The target is PTS sugar transporter subunit IIB: MVTIRLFCAAGMSTSLLVNKMKEAATKKGIEADIAAFPEGQMHEHLEGVNVALLGPQVGYRLGAAKEICGPKGVPVDVIPMVDYGMMNGEKVLDFALKLAGK

The starting antibody Fv, numbered sequentially along each chain: VH: QVQLQESGPGLVKPSQTLSLTCSFSGFSLSTSDSLLGWIRQPSGKGLEWLAYISSDEAALYNPSLKSRLTISKDTSKNQVSLKITSVTAADTAVYFCARVEPNSFAYWGQGTLVTVSS VL: DIQMTQSTSSLSASVGDRVTITCRASQRVRHYLAWYQQKPGKAVKLLIYYESKLYSGVPSRFSGSGSGTDYTLTISSLQQEDFATYFCQQSLSMPVTFGQGTKLEIK

Predicted starting complex, target first:
């Protein structure tokens, strides 16, 4: 089980990307708990999390996100612009897994 | 070879809609890990990103211009189009079509000048 | 939005010179930075991506580096064909943004 949390701009739809990531996890036989939240709620959603991802619209928050995630042992980085724009669930899942050390 | 070519009206009157077309070859949006996008350069000024479109027509717009922009594609013609409504003199620029890979614009057209003038 | 500032709008140099063009980001953009070359009447060329990686087909005299919020493009031995305008671009955060450009004029 790998727990992945996406943190995106308010008002941005991420349900399609999350669903495509879940589909990719199922096809790979990977057990994953994937959910998305507004970036401003990051403090509230890091318990038990293996990896955090920022949407590119909030990429400017990466420094602050590392300050929040670092003490909790949660790696964090920004989803590549092309993979986000393409809604490429498999590539975003692979990015998360690599960042988590899996 | 990846190639991109912009075409546009040259001259547009204020308040009208500006329509631009990017014709491309050497790749398919349906089979590549890339976006096709529009960037403009007003005379004597820097570059400004406008929009991207993906193979499944998911679009992403510069928030400062989002209400005036529509990007679309025509898969049968290997073309991407951009419309800008309610143009003013501030929309006078050279307009570029570019392909994104993954976080940079690796392939550009040569640009097309559009002038907004009465 | 992340602002990219190229404080030098034009720069004069001679063939053979080592040239450094600087770009400052309003916050650290790490390796989400690219450099472009623009010549009149020609398509814009990508030179450097990922802060320091040389794009395919670009001469090895071009290099990129960064420290903190400051990023540089270096041309180790300026050639006649390097007369152009150079732009930096960040892709850490949407909207992607560009520097204003530095025009390199050969003396």
């Amino acid at each position: 089980m790998v727990t992945i949390r996406l943190f995106c701009a308010a008002g941005m739809s991420t349900s399609l990307l999350v669903n495509k990531m879940k589909e990719a996890a199922t096809k790979k036989g990977i057990e994953a708990d994937i959910a998305a939240f507004p970036e401003g709620q990051m403090h509230e959603h890091l318990e038990g999390v293996n990896v955090a991802l920022l949407g590119p619209q909030v990429g400017y928050r990466l420094g602050a996100a590392k300050e929040i995630c670092g003490p909790k042992g949660v790696p964090v980085d920004v989803i590549p612009m092309v993979d986000y724009g393409m809604m490429n669930g498999e590539k975003v899942l692979d990015f998360a897994l690599k960042l988590a050390g899996k | 070879q990846v190639q991109l070519q912009e075409s546009g009206p040259g001259l547009v009157k204020p308040s009208q809609t500006l329509s631009l077309t990017c014709s491309f070859s050497g790749f398919s949006l349906s089979t590549s890990d890339s976006l096709l996008g529009w960037i403009r350069q007003p005379s004597g000024k820097g570059l400004e990103w406008l929009a991207y479109i993906s193979s499944d027509e998911a679009a992403l717009y510069n928030p400062s211009l989002k209400s005036r922009l529509t990007i679309s594609k025509d898969t049968s013609k290997n073309q991407v189009s951009l419309k800008i409504t309610s143009v003013t003199a501030a929309d006078t620029a050279v307009y570029f079509c570019a392909r994104v890979e993954p976080n940079s614009f690796a392939y550009w057209g040569q640009g097309t000048l559009v002038t907004v003038s009465s | 939005d992340i602002q990219m500032t190229q404080s030098t709008s034009s720069l004069s140099a001679s063939v053979g010179d080592r040239v450094t063009i600087t770009c400052r980001a309003s916050q650290r953009v790490r390796h989400y930075l690219a450099w472009y070359q623009q010549k009149p009447g020609k398509a814009v060329k990508l030179l450097i991506y990922y802060e320091s990686k040389l794009y395919s087909g670009v001469p090895s005299r071009f290099s990129g580096s960064g420290s903190g919020t400051d990023y540089t493009l270096t041309i180790s031995s300026l050639q006649q064909e390097d007369f152009a305008t150079y732009f930096c671009q960040q892709s850490l955060s949407m909207p992607v943004t560009f520097g204003q450009g530095t025009k390199l004029e050969i003396k």

All structures, and all gains, losses and neutral effects described here, are computed estimates rather than measurements.

Step 1 combines heavy-chain S54G/S55R with light-chain Y32N. Both serines graze target M86, S54 also brushes G85, and the tyrosine hydrogen-bonds to target D77. Predicted affinity decreases sharply. No reliable binding pose emerges. Asparagine may be too short to replace the tyrosine, but the serine edits could also be responsible.

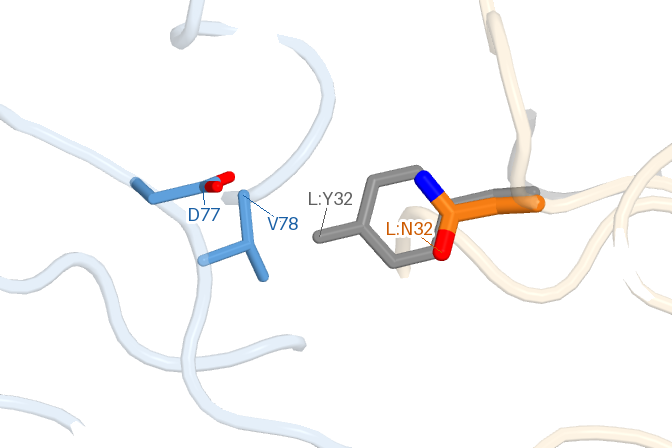
Light-chain Y32N near target D77 and V78, with the old side chain gray, the new one orange and target residues blue. The close-ups each come from a single predicted structure, whose polar contacts are dashed; the discussion ignores those that don't recur across predictions.

Step 2 applies heavy-chain L29Y/L35V to the starting design, which remains the parent. L29 only brushes target M86, while L35 rests against target V82, G85 and M86. The calculation strongly disfavors the pair and cannot place the binder with confidence. Valine may underfill that hydrophobic contact, or the bulkier tyrosine may disturb CDR-H1.

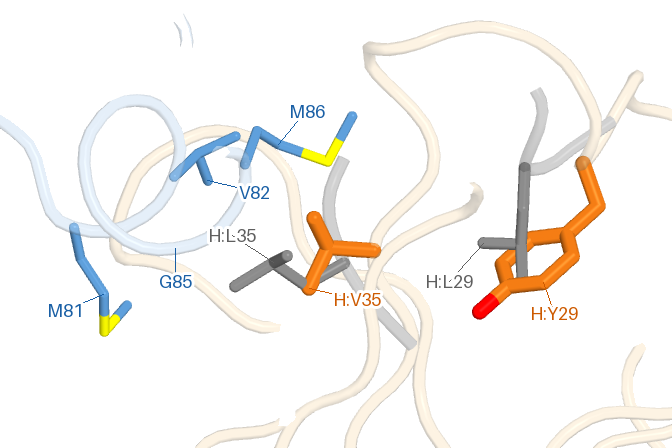
Heavy-chain L29Y/L35V with target M81, V82, G85 and M86.

Step 3 pairs heavy-chain N103E with light-chain M94L. The asparagine hydrogen-bonds to the backbone of target M81. The methionine lies against target P56, Q57 and M81, with a backbone hydrogen bond to P56. These edits are expected to reduce affinity greatly. The new contacts are uncertain, though a charged glutamate, unable to donate a side-chain hydrogen bond, is plausibly a poor substitute for the amide.

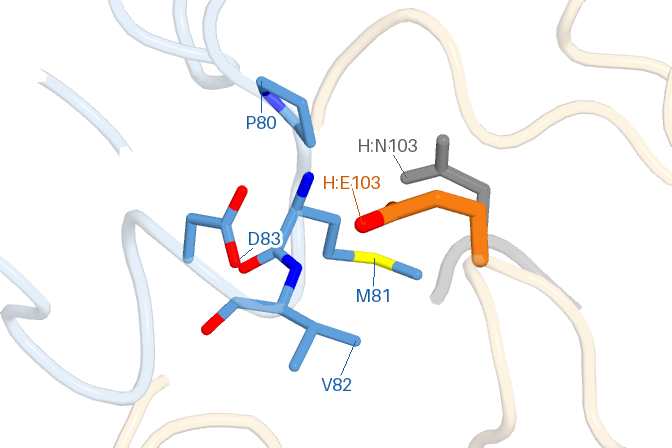
Heavy-chain N103E beside target P80, M81, V82 and D83.

Step 4 makes light-chain Y32F/S91A, changing the residue that bonds to target D77 and one that lightly touches target M81. A large decrease in predicted affinity follows, with no dependable pose. Each edit removes only a hydroxyl, which suggests that at least one of those groups supports the interface or a loop's shape.

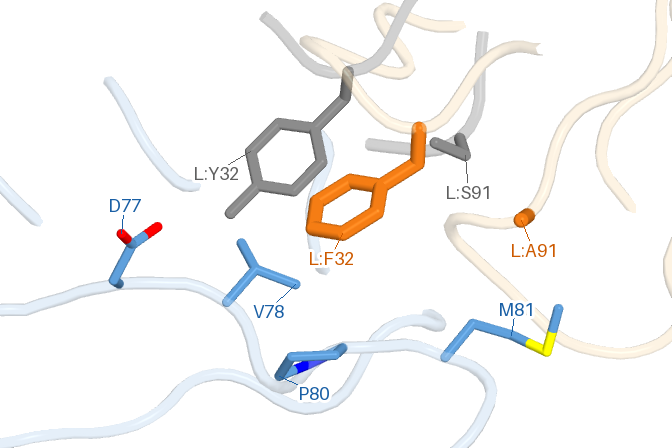
Light-chain Y32F/S91A with target D77, V78, P80 and M81.

Step 5 tries light-chain Y32F/V96T. In the parent, the tyrosine bonds to target D77 and the valine sits against target M81. This variant is heavily disfavored by the calculation, and its placement is unresolved. The lost tyrosine hydroxyl is a shared suspect with step 4, although polar threonine beside a methionine may carry its own cost.

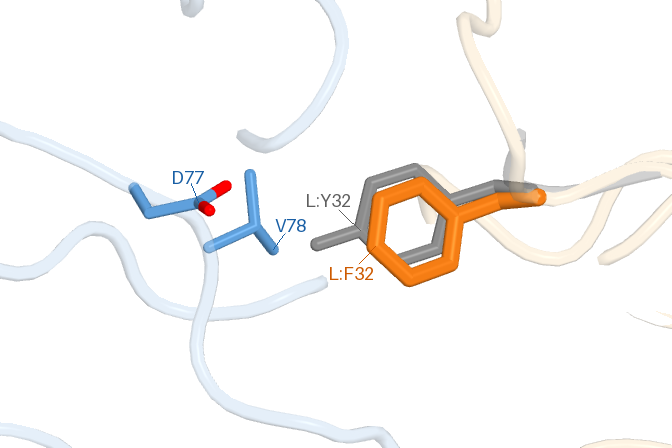
Light-chain Y32F near target D77 and V78.

Step 6 joins heavy-chain N103G to light-chain L92I. The asparagine bonds to the target M81 backbone, and the CDR-L3 leucine contacts target G59 and V78. Predicted affinity decreases steeply, leaving no trustworthy complex to inspect. Glycine gives up the amide and may loosen CDR-H3, while isoleucine branches close to the backbone and may fit less well.

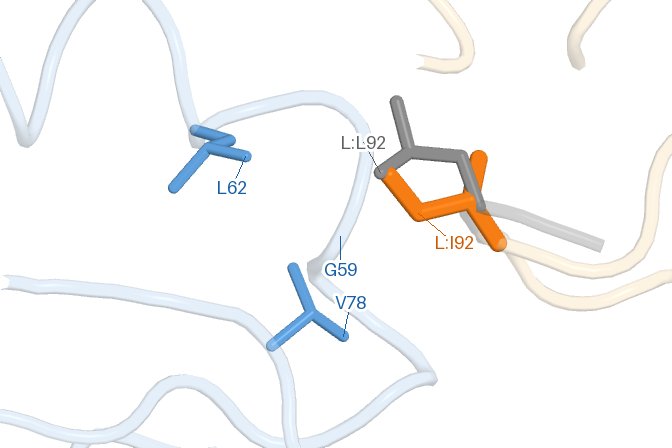
Light-chain L92I among target G59, L62 and V78.

Step 7 introduces heavy-chain L60I and light-chain L92H/S93D. L60 grazes target Q57, and L92 contacts target G59 and V78. S93 nestles against target G59 and Y60, hydrogen-bonding to their backbone and that of P56. The set is expected to reduce affinity substantially. No pose is secure, but burying aspartate against this backbone loop is one plausible cause.

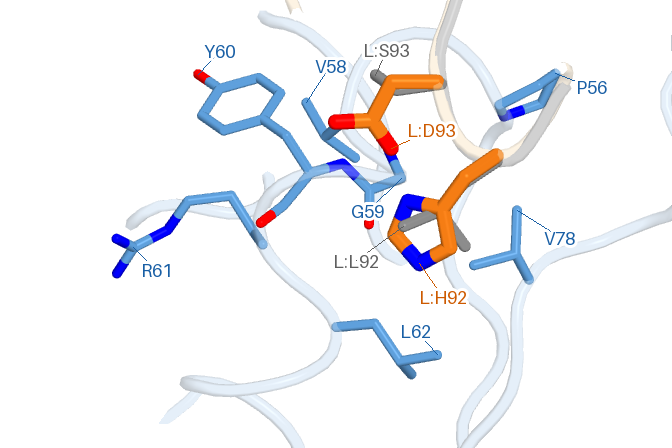
Light-chain L92H/S93D with target P56, G59, Y60 and V78.

Step 8 combines heavy-chain D33P/N103Q with light-chain M94L. D33 forms a salt bridge with target K91, N103 bonds to the target M81 backbone, and M94 covers target P56, Q57 and M81. Predicted affinity increases, and this design becomes the parent. The proline gives up the salt bridge and only skims target M86, while the glutamine leans on target V82. The leucine keeps methionine's contacts, including the backbone bond, and light-chain S91 settles onto target M81. Better packing may outweigh the lost polar interactions, though no edit is isolated. Since leucine is accepted here, N103E looks the likelier problem in step 3.

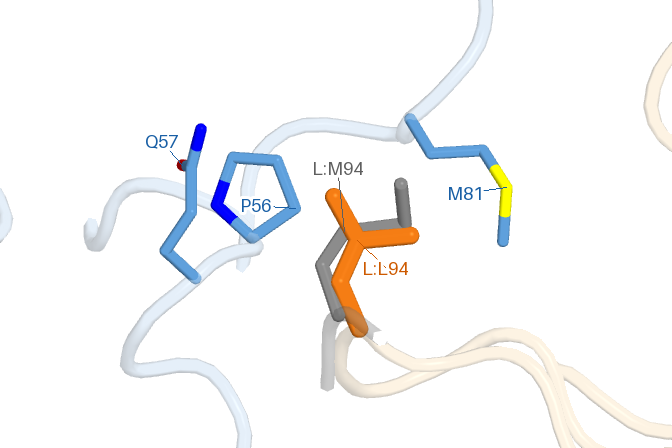
Light-chain M94L against target P56, Q57 and M81.

Step 9 tests heavy-chain V100W with light-chain Y32Q. The valine contacts target V82, and the tyrosine now bonds to both target D77 and the V78 backbone. The calculation disfavors the pair by a wide margin and finds no convincing pose. Tryptophan may crowd the interface, and glutamine may lack the reach and rigidity of tyrosine.

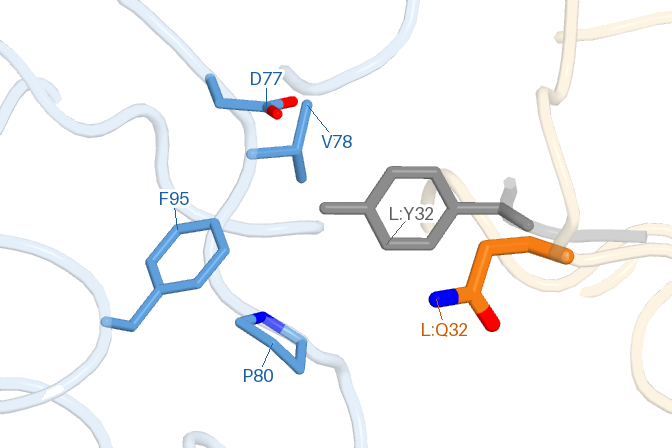
Light-chain Y32Q with target D77, V78, P80 and F95.

Step 10 makes heavy-chain L29F/F105L, in CDR-H1 and CDR-H3, where neither residue has a stable target contact. The edits are expected to enhance affinity and are carried forward. Neither new residue engages the target, but the pose shifts. Heavy-chain W49 and L60 gain contact with target M81, and L60 also meets target Q57. Heavy-chain V100 leaves target V82, and light-chain I2 and Q27 leave target Y60. Direct contacts do not explain the gain, which may come from repacking within the antibody.

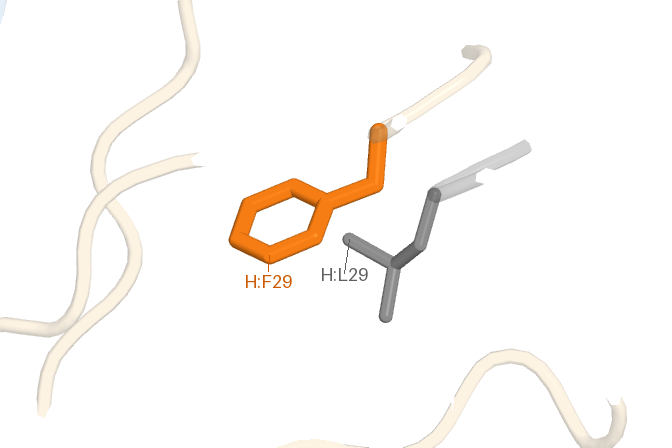
Heavy-chain L29F, with no target residue close enough to draw.

Step 11 pairs heavy-chain E57G with light-chain H31K, two loop positions without persistent target contacts. Predicted affinity is essentially unchanged, so the parent stays. The replacements also remain clear of the target, probably explaining why the change in charge matters little.

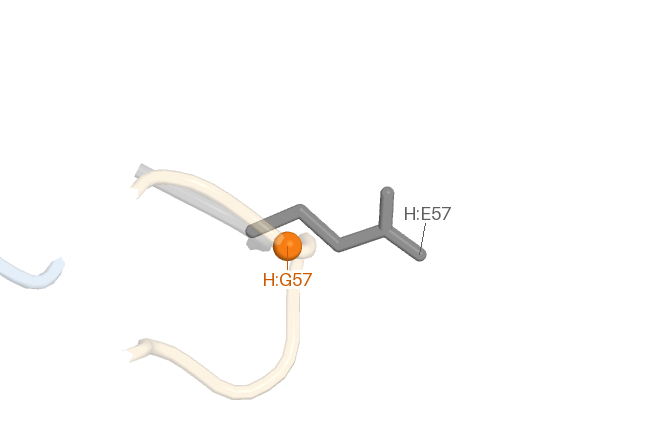
Heavy-chain E57G, with no target residue within drawing range.

Step 12 makes light-chain Y32F/L94I. In the shifted parent, the tyrosine lies against target P80, V82 and D83 and hydrogen-bonds to D83, while the leucine only grazes target P56, Q57 and M81. Predicted affinity decreases greatly, and the binding mode becomes uncertain. The tyrosine hydroxyl is again implicated, now with a different partner, although isoleucine could also distort CDR-L3.

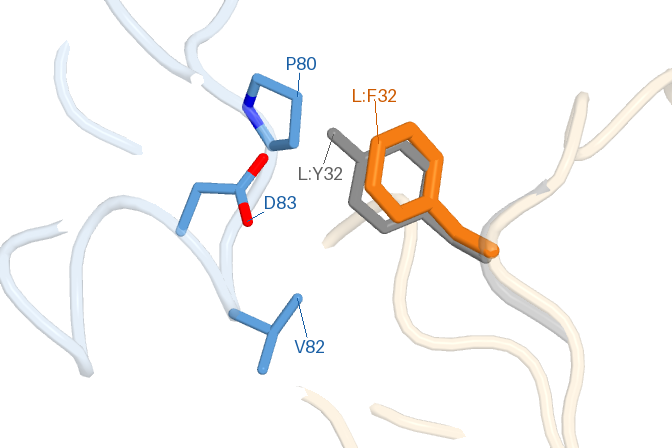
Light-chain Y32F beside target P80, V82 and D83.

Step 13 applies heavy-chain E57G/A58I in CDR-H2. The glutamate has no lasting contact, and the alanine just reaches target M12. The calculation favors this pair, and both edits enter the parent. Isoleucine contacts target M87 and glycine remains unengaged, while heavy-chain L60 loses target M81. Because E57G was part of a neutral variant in step 11, the added hydrophobic contact is the likelier source of the gain.

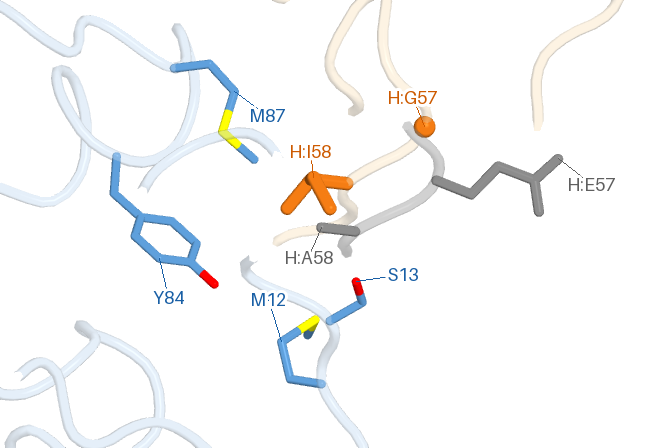
Heavy-chain E57G/A58I with target M12, S13, Y84 and M87.

Step 14 combines heavy-chain V100N with light-chain L92R. Here the valine contacts target M86, while the leucine rests on target P80 and shares a backbone hydrogen bond with M81. Little change in affinity is expected, and the parent is retained. Arginine keeps those leucine contacts and adds a salt bridge to target D77 and a bond to the V78 backbone. However, asparagine only brushes target V82 and M86, and light-chain S91 loses its backbone bond to target V82. The gains and losses may cancel.

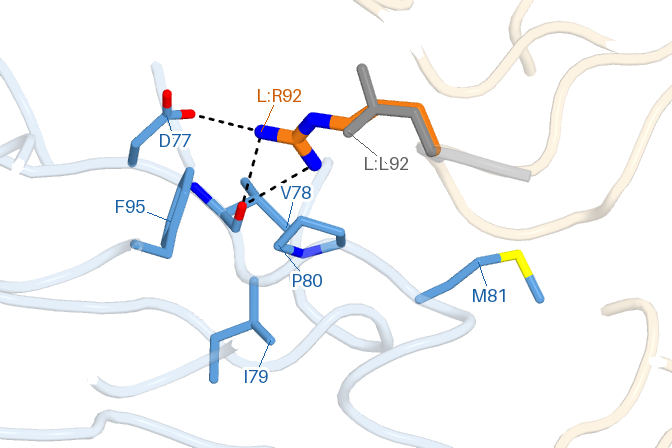
Light-chain L92R with target D77, V78, P80 and M81.

Step 15 makes heavy-chain I58F/P102R. The isoleucine sits on target M87, and the proline lightly touches target M86. Predicted affinity increases, making this the parent. Phenylalanine spreads across target Y84, G85 and M87, whereas arginine finds no stable partner. The pose shifts again, bringing heavy-chain L35 and V100 onto target V82 and heavy-chain S54 onto target M86. Heavy-chain W49, L60 and V100 release target M81, Q57 and M86, respectively. Broader aromatic packing is a plausible benefit, but removing the CDR-H3 proline may also contribute.

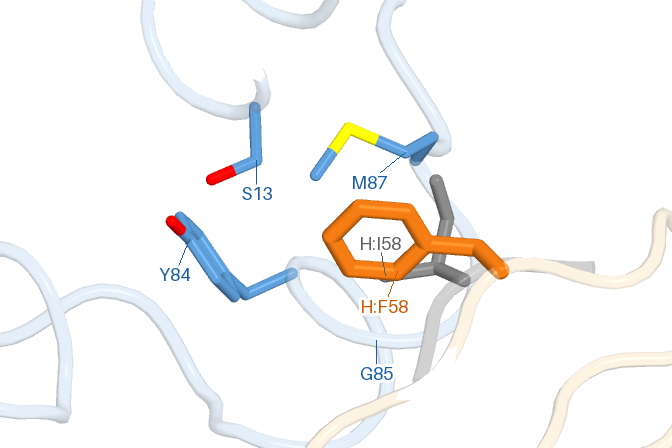
Heavy-chain I58F with target S13, Y84, G85 and M87.

Step 16 introduces heavy-chain S55R and light-chain R30W/S93P. S55 grazes target M86, and R30 forms a salt bridge with target D77 while lying near the like-charged K66. S93 fits against the target loop, bonding to the backbone of P56, G59 and Y60. The combination is strongly disfavored by the calculation and is dropped. The new arginine contacts target M86, tryptophan meets target L62 and K66, and proline still rests on target G59 and Y60. Light-chain L92 also gains target P56 and M81. Yet the salt bridge and serine hydrogen bonds disappear, along with light-chain Q27's bond and I2's contact to target Y60, and heavy-chain Q103's contact with target P80. The added packing apparently cannot repay these losses.

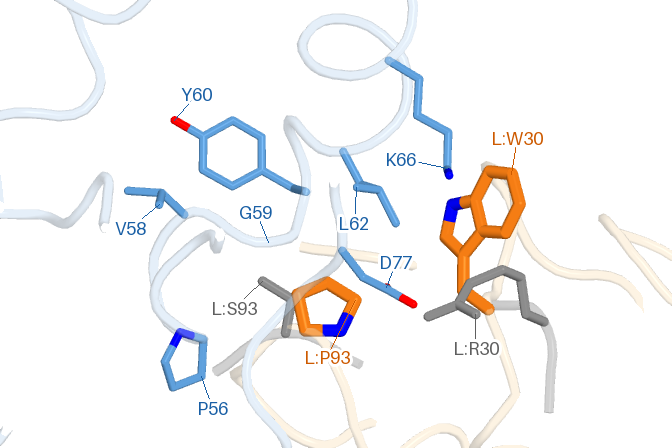
Light-chain R30W/S93P with target P56, G59, Y60, L62, K66 and D77.

The best design overall comes from step 15: VH: QVQLQESGPGLVKPSQTLSLTCSFSGFSFSTSPSLLGWIRQPSGKGLEWLAYISSDGFALYNPSLKSRLTISKDTSKNQVSLKITSVTAADTAVYFCARVERQSLAYWGQGTLVTVSS VL: DIQMTQSTSSLSASVGDRVTITCRASQRVRHYLAWYQQKPGKAVKLLIYYESKLYSGVPSRFSGSGSGTDYTLTISSLQQEDFATYFCQQSLSLPVTFGQGTKLEIK

It carries heavy-chain L29F/D33P/E57G/A58F/P102R/N103Q/F105L and light-chain M94L. Its predicted affinity is far higher than that of the starting design, and its interface is modelled with confidence.

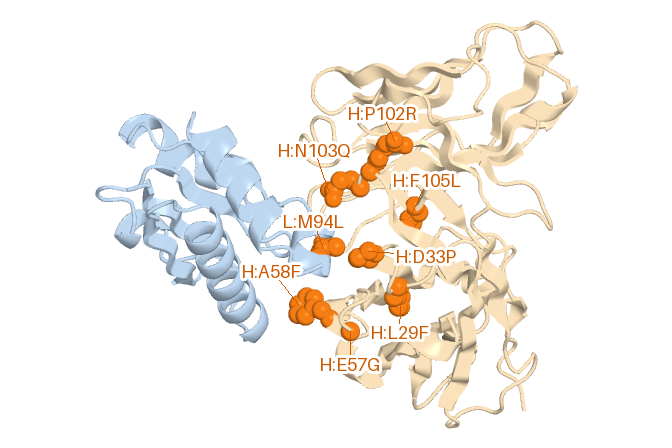
The final complex, with the target pale blue, the binder pale orange and side chains that differ from the start as orange spheres.

The predictions favor hydrophobic coverage of the target from P80 to M87. Heavy-chain Y52 and light-chain S91 and L94 surround target M81, while heavy-chain L35, V100 and S54 together cover target V82 and M86. A large hydrophobic residue at heavy-chain 58, phenylalanine in the best design, extends that coverage to target Y84 and M87. Heavy-chain 103 is a neutral amide in every favored design, and variants with glutamate or glycine there fare poorly, as do those containing heavy-chain L35V or V100W.

The predictions also favor keeping the polar anchors: light-chain S93 against the backbone of target P56, G59 and Y60, and light-chain R30 near target D77. Avoid aspartate or proline at light-chain 93, and keep light-chain Y32. Although that tyrosine is not among the final design's main contacts, every variant replacing it shows a large predicted loss. All of these preferences come from edits made in combination, so each remains an inference about the individual position.